# Substitutions in a minibinder against a hemerythrin-like protein

The target was a hemerythrin-like metal-binding protein from Planctomycetota, possibly a single domain of the full protein. The starting design was an 84-residue helical minibinder.

Target sequence: MVYVWDGSMTTGIPRIDAQHQELLHKLNGLLAAMKARKGQEELANLIGFLGEYAVKHFSDEEAVMERRKCPLALTNKLGHQQFVRKFQNFKKRFETEGPTPSLVLELQKELCDWVIQHIKHVDTKLASVVNQSAP

Starting binder sequence: QLDPSDFFPERTMRRAARAVRREARRIARRRGARDDASLEEAVYRAVLALAPRYPDDEELAEALGFIYDSLRGSGRALRRFLAQ

The site on the target ran from loop residues P71 and L72 along a helix bearing A73, L74, T75, L78, G79, Q82, R85 and K86, with E66, W114, H121 and K125 in helices nearby. All complexes were modelled and all binding outcomes were predicted from them, so nothing here was measured. Each trial was built on and compared with the best design up to that point, called the reference.

## Trial 1: F7L

F7, in the binder's N-terminal loop, rested against target L72 and K125. With leucine there, predicted binding was essentially unchanged, and the starting design remained the reference.

L7 still met target L72 but no longer packed against K125. Elsewhere, target R85 gained a backbone hydrogen bond with binder P55 and a salt bridge with binder D56. A smaller hydrophobic side chain appeared adequate at position 7, although those distant gains may have offset a loss.

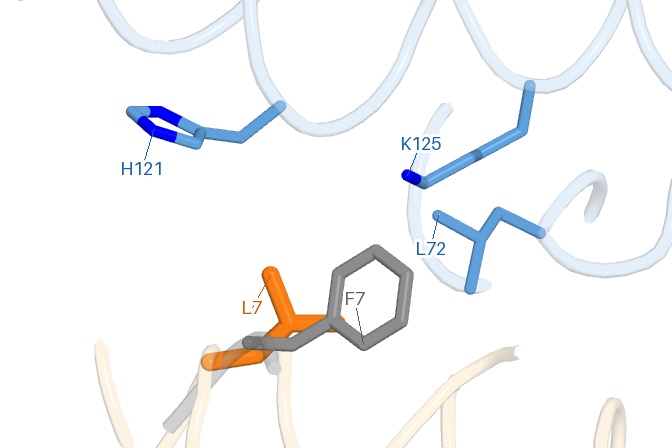
F7L with target L72, H121 and K125, showing the old side chain in gray, the new one in orange and target residues in blue. In every panel, a dashed line is a polar contact in that particular model; the description keeps to bonds found in a majority of the models.

## Trial 2: E58F and E62H

Both glutamates lay in binder helix 3. E58 touched target Q82 and W114 and formed a salt bridge with K86, while E62 lay against target G79. The pair was predicted to weaken binding and was not kept.

F58 retained the contacts with target Q82 and W114 but could not make the salt bridge. H62 touched target T75, G79 and W114 and hydrogen-bonded to H118. The lost charge pair may have outweighed these additions, though neither substitution was tested alone.

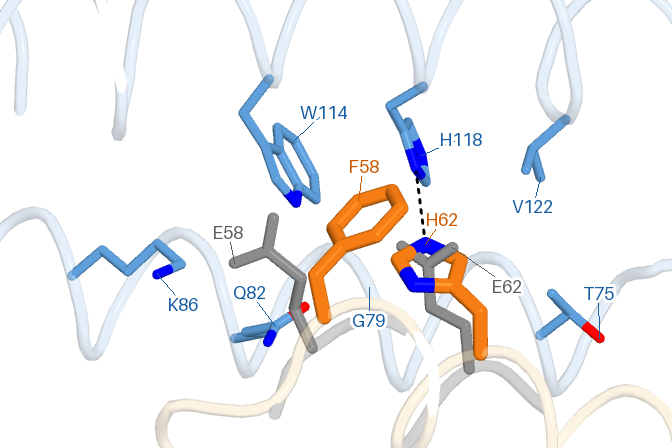
E58F and E62H with target residues including T75, G79, Q82, K86, W114 and H118.

## Trial 3: P55N and D69G

Binder loop residue P55 leaned on target R85. D69, in binder helix 3, fitted against target P71, L72 and L74 and hydrogen-bonded to the backbone of L74 and T75 and to the T75 side chain. Computed binding went down, and the reference stood.

N55 only grazed target R85, and G69 retained just a faint contact with target P71. Aspartate is well suited to accepting hydrogen bonds from the exposed backbone amides at the start of a helix, so its removal was a plausible cause. Losing the rigid proline may also have contributed.

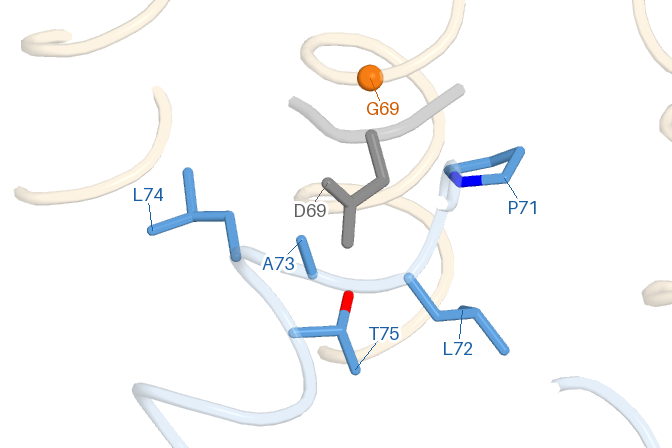
D69G with target P71, L72, A73, L74 and T75.

## Trial 4: L2F and Y68E

L2, in the binder's N-terminal loop, covered target P71 and L72, and Y68 in binder helix 3 lay against target L74. Predicted binding was much weaker, and the pair was dropped.

The binder could not be placed reliably, so its new contacts were unknown. Glutamate would put a charge beside a hydrophobic target leucine, and phenylalanine might fit poorly where L2 had been. Either could have been responsible.

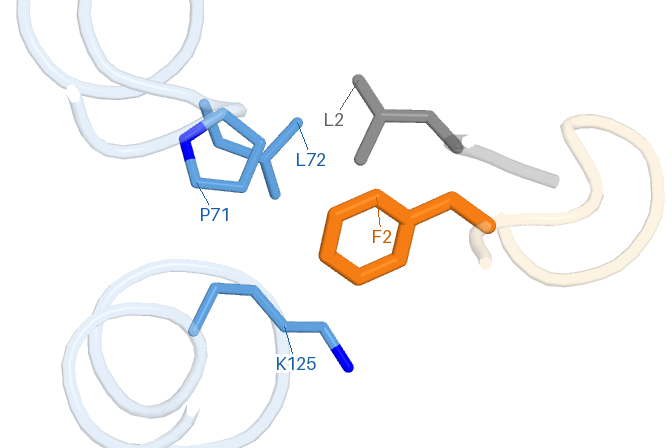
L2F with target P71, L72 and K125.

## Trial 5: E58F and G65F

In binder helix 3, E58 paired with target K86 and touched Q82 and W114, while G65 sat just within reach of target L74, T75 and L78. These substitutions were expected to reduce affinity sharply and were discarded.

No dependable binding arrangement emerged. The loss exceeded that of trial 2, which shared E58F, suggesting that a ring at position 65 had too little room where glycine had let the helices approach closely.

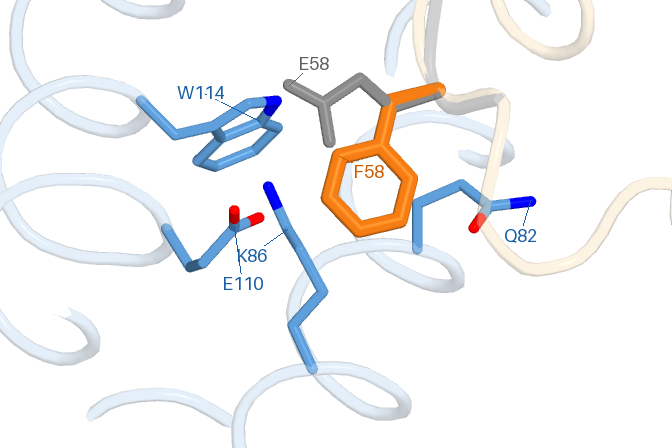
E58F, with the variant laid onto the reference pose beside target Q82, K86, E110 and W114.

## Trial 6: V20L

V20, in binder helix 1, had no consistent contact with the target. Computed binding went down steeply with leucine, so valine stayed.

The modelled complex was uncertain, and interface contacts did not explain the result. One possibility was that the larger side chain disturbed the binder's own packing.

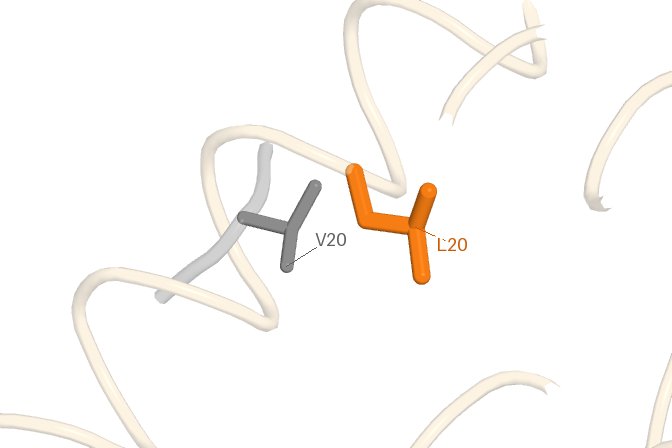
V20L, with no target residue near enough to be drawn.

## Trial 7: L2P and F66G

Binder L2 contacted target P71 and L72. F66, in binder helix 3, also met target L72 and made a backbone hydrogen bond to T75. Predicted binding was weaker, and neither substitution was retained.

The variant's position on the target was unresolved. Both substitutions removed hydrophobic bulk that had surrounded target L72, and glycine could also have loosened helix 3.

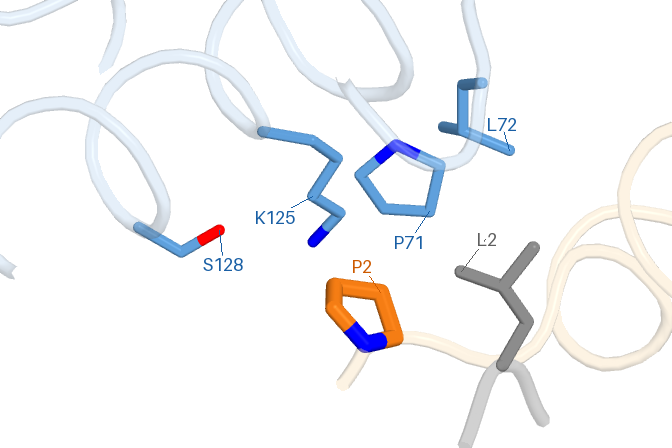
L2P with target P71, L72, K125 and S128.

## Trial 8: L2Y and Y44F

Binder L2 sat on target P71 and L72, and Y44, in binder helix 2, touched target L74. The combination was predicted to weaken binding greatly and was set aside.

The model gave no trustworthy contacts. As in trial 4, an aromatic ring at position 2 accompanied a large loss, hinting at a poor fit there. A role for the missing Y44 hydroxyl could not be excluded.

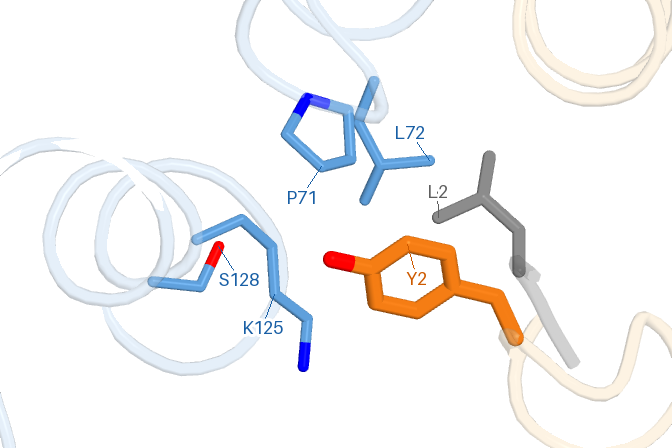
L2Y with target P71, L72, K125 and S128.

## Trial 9: R72W

Binder R72, in the loop after helix 3, made only glancing contact with target E66 and A73. Tryptophan was expected to reduce affinity severely, leaving the reference unchanged.

The binder no longer had a well-defined placement. Arginine may have supplied an attraction to the acidic target E66, which needs no tight packing and which a neutral ring could not replace.

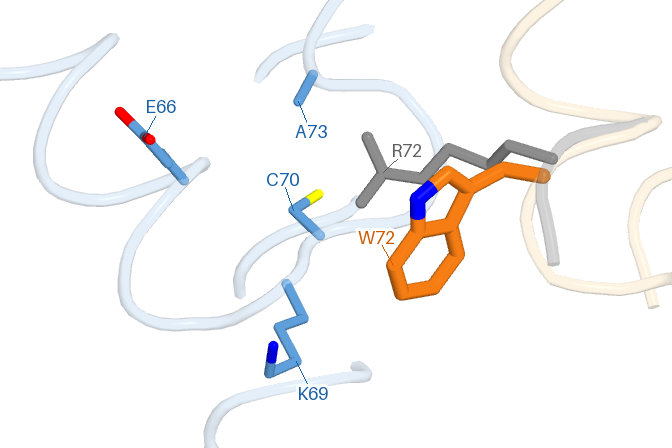
R72W with target E66, K69, C70 and A73.

## Trial 10: F7Q and R72D

Both positions lay in binder loops, F7 against target L72 and K125, and R72 brushing target E66 and A73. Computed binding went far down, and the pair was rejected.

The complex was too uncertain to read contacts from. Aspartate reversed the charge near target E66 and may have been repelled, while glutamine offered a polar group to the hydrophobic target L72. Their separate effects were unknown.

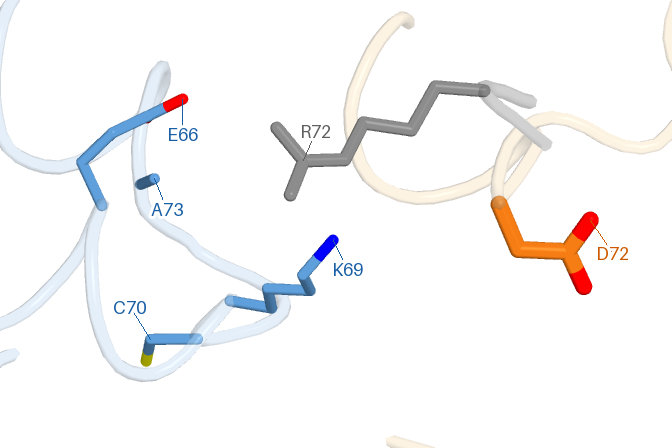
R72D, with the variant superimposed on the reference pose near target E66, K69, C70 and A73.

## Trial 11: R72Y

Tyrosine replaced binder R72, the loop residue lightly touching target E66 and A73. Predicted binding was far weaker, and arginine was retained.

Again the binder could not be positioned with confidence. Tryptophan and tyrosine had now each caused a large predicted loss alone, supporting the inference that arginine's charge or flexibility mattered more than its sparse contacts implied.

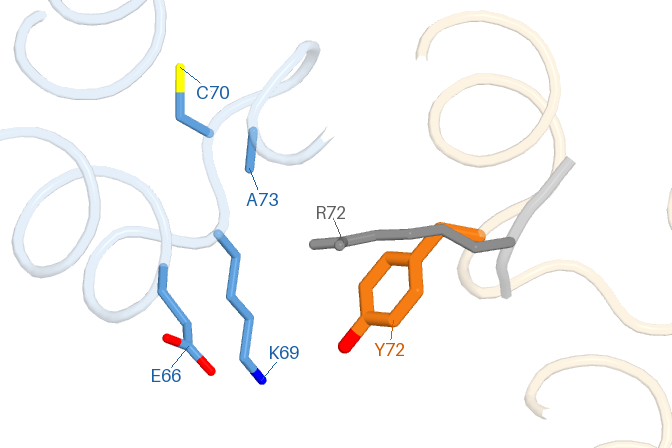
R72Y with target E66, K69, C70 and A73.

## Trial 12: D69Q and R72D

Binder D69 hydrogen-bonded to target L74 and T75, and binder R72 lay loosely beside target E66 and A73. Together the substitutions were predicted to weaken binding drastically, and they were not carried forward.

No reliable interface was obtained. Glutamine can form hydrogen bonds, but it is longer than aspartate and uncharged, so it may have fitted the start of the target helix poorly. The charge reversal at binder position 72 could equally have accounted for the loss.

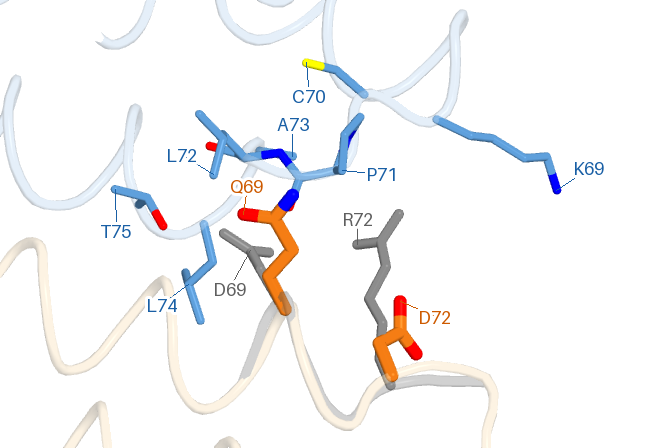
D69Q and R72D, with the variant laid onto the reference pose beside target residues K69 through T75.

## Trial 13: E58Y and D69F

Aromatic residues replaced two acids in binder helix 3: E58, the partner of target K86, and D69, which bonded to target L74 and T75. The pair was expected to reduce affinity greatly, so the starting design remained the reference.

The binding geometry was indeterminate. Neither ring could reproduce a carboxylate's interactions, so the variant had probably lost polar anchors at both ends of the interface.

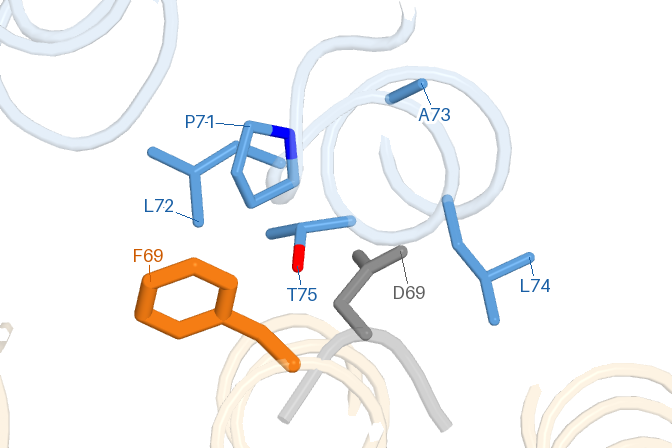
D69F with target P71, L72, A73, L74 and T75.

## Trial 14: E62L

E62, in binder helix 3, lay against target G79. Leucine was predicted to strengthen binding, and this variant became the reference.

L62 packed against target L78 instead. Binder G65 gained a backbone hydrogen bond to target T75, while binder A61 drew back from target Q82. Leucine probably suited this nonpolar stretch better than glutamate, whose charge is costly to bury. The G65 bond had also appeared in trial 2, so it was not by itself a sign of improvement.

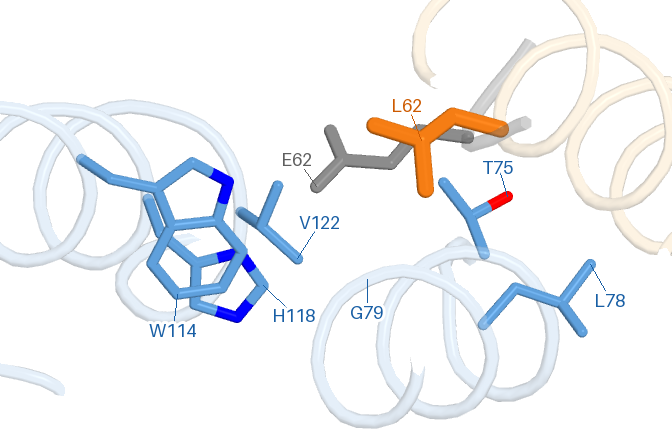
E62L with target T75, L78, G79, W114, H118 and V122.

## Trial 15: P55V and A61T

In the new reference, binder loop residue P55 made a backbone hydrogen bond to target R85, and A61 in binder helix 3 skimmed target L78 and Q82. Computed binding went up, and both substitutions joined E62L in the reference.

V55 rested against target R85 and made a backbone hydrogen bond to Q82. T61 touched the target as lightly as alanine had, and the bond between binder G65 and target T75 disappeared. Replacing proline may have let the loop settle more favorably, with valine preserving packing that asparagine had not in trial 3. The contribution of A61T could not be separated.

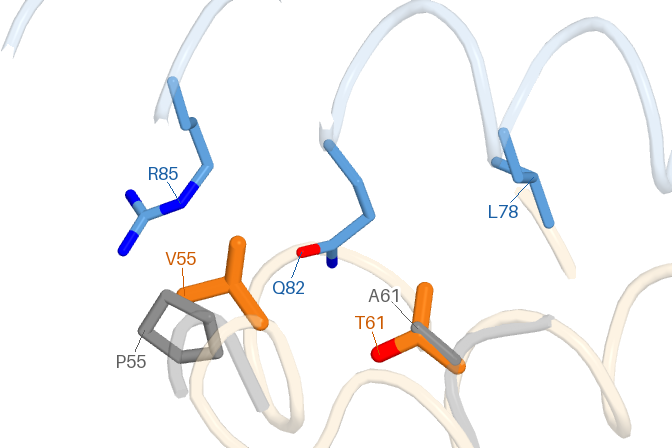
P55V and A61T with target L78, Q82 and R85.

## Trial 16: S5L and P52E

Neither S5, in the binder's N-terminal loop, nor P52, in its helix 2, had a persistent target contact. The pair was expected to enhance affinity and was added to the reference.

The new side chains also stayed off the target, but binder T61 now hydrogen-bonded to target Q82. The benefit was therefore probably indirect. Removing a helical proline or altering the loop could have adjusted the binder's shape, though neither explanation was tested separately.

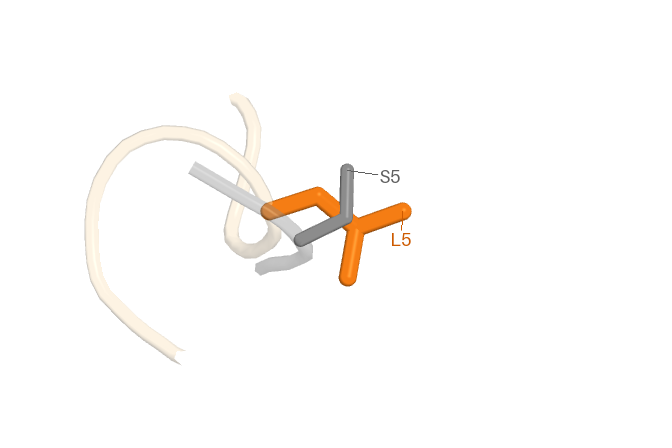
S5L, with no target residue close enough to appear.

## Trial 17: D3N and E41R

Binder D3, in the N-terminal loop, and E41, in helix 2, both lacked lasting contact with the target. Computed binding stayed about level, and the reference was kept.

N3 and R41 did not engage the target either. The binder's charge shifted in the positive direction, apparently with little net consequence at these positions.

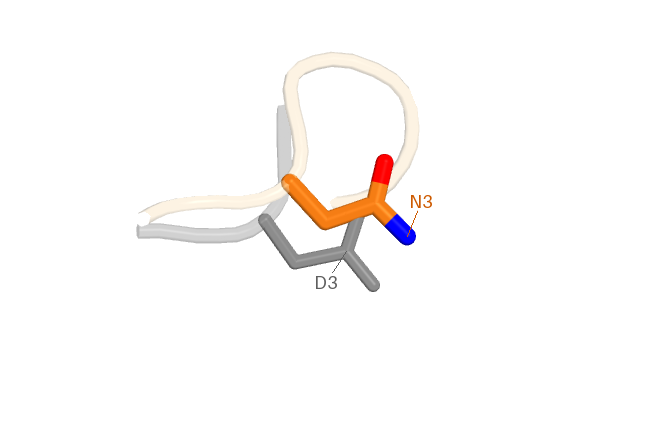
D3N, with no target residue within drawing distance.

## Trial 18: F66A

F66, in binder helix 3, pressed against target L72 and made a backbone hydrogen bond to T75. Predicted binding was weaker with alanine, so phenylalanine stayed.

A66 preserved the backbone bond but lost the contact with target L72, and the bond between binder T61 and target Q82 also disappeared. This single substitution suggested that the ring's hydrophobic packing mattered, consistent with the result for the pair containing F66G in trial 7.

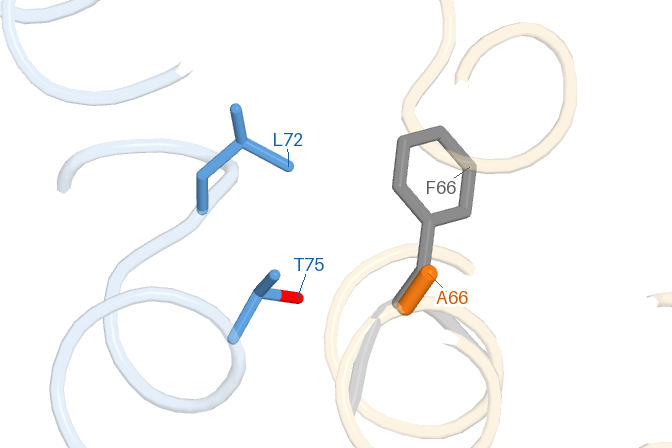
F66A with target L72 and T75.

## The final design

The best design was that of trial 16, carrying S5L, P52E, P55V, A61T and E62L. Its predicted binding was much stronger than that of the starting design, and its interface was modelled with confidence.

Final binder sequence: QLDPLDFFPERTMRRAARAVRREARRIARRRGARDDASLEEAVYRAVLALAERYVDDEELTLALGFIYDSLRGSGRALRRFLAQ

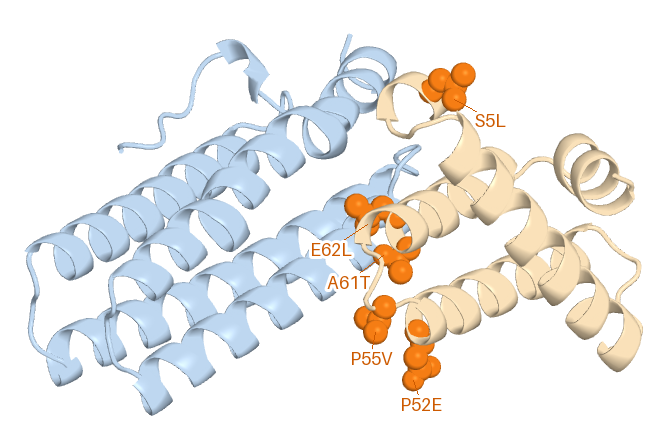
The whole final complex, with the target in pale blue, the binder in pale orange and side chains that differ from the start as orange spheres.

## What this target wants from a binder

The predictions favored hydrophobic cover for the target's leucines. Binder L2, F7 and F66 surrounded target L72; binder Y44, V47 and Y68 met target L74; and binder A51 and L62 met target L78. Single substitutions supported leucine over glutamate at binder position 62 and phenylalanine over alanine at 66, while position 7 accepted either phenylalanine or leucine.

Around that patch, the favored design matched the target's polar groups. Binder D69 bonded to the backbone of target A73, L74 and T75, and binder D56, E58 and R72 formed salt bridges with target R85, K86 and E66, respectively. Binder T61 and the V55 backbone bonded to target Q82. Among these, only R72 was tested alone.

The predictions argued against aromatic or acidic residues at binder position 72 and, on the less direct evidence of paired substitutions, against replacing D69 or E58, putting rings at 2 or 65, or placing an acid at 68. They also favored keeping V20 and adopting L5 with E52, although none of these made steady contact with the target.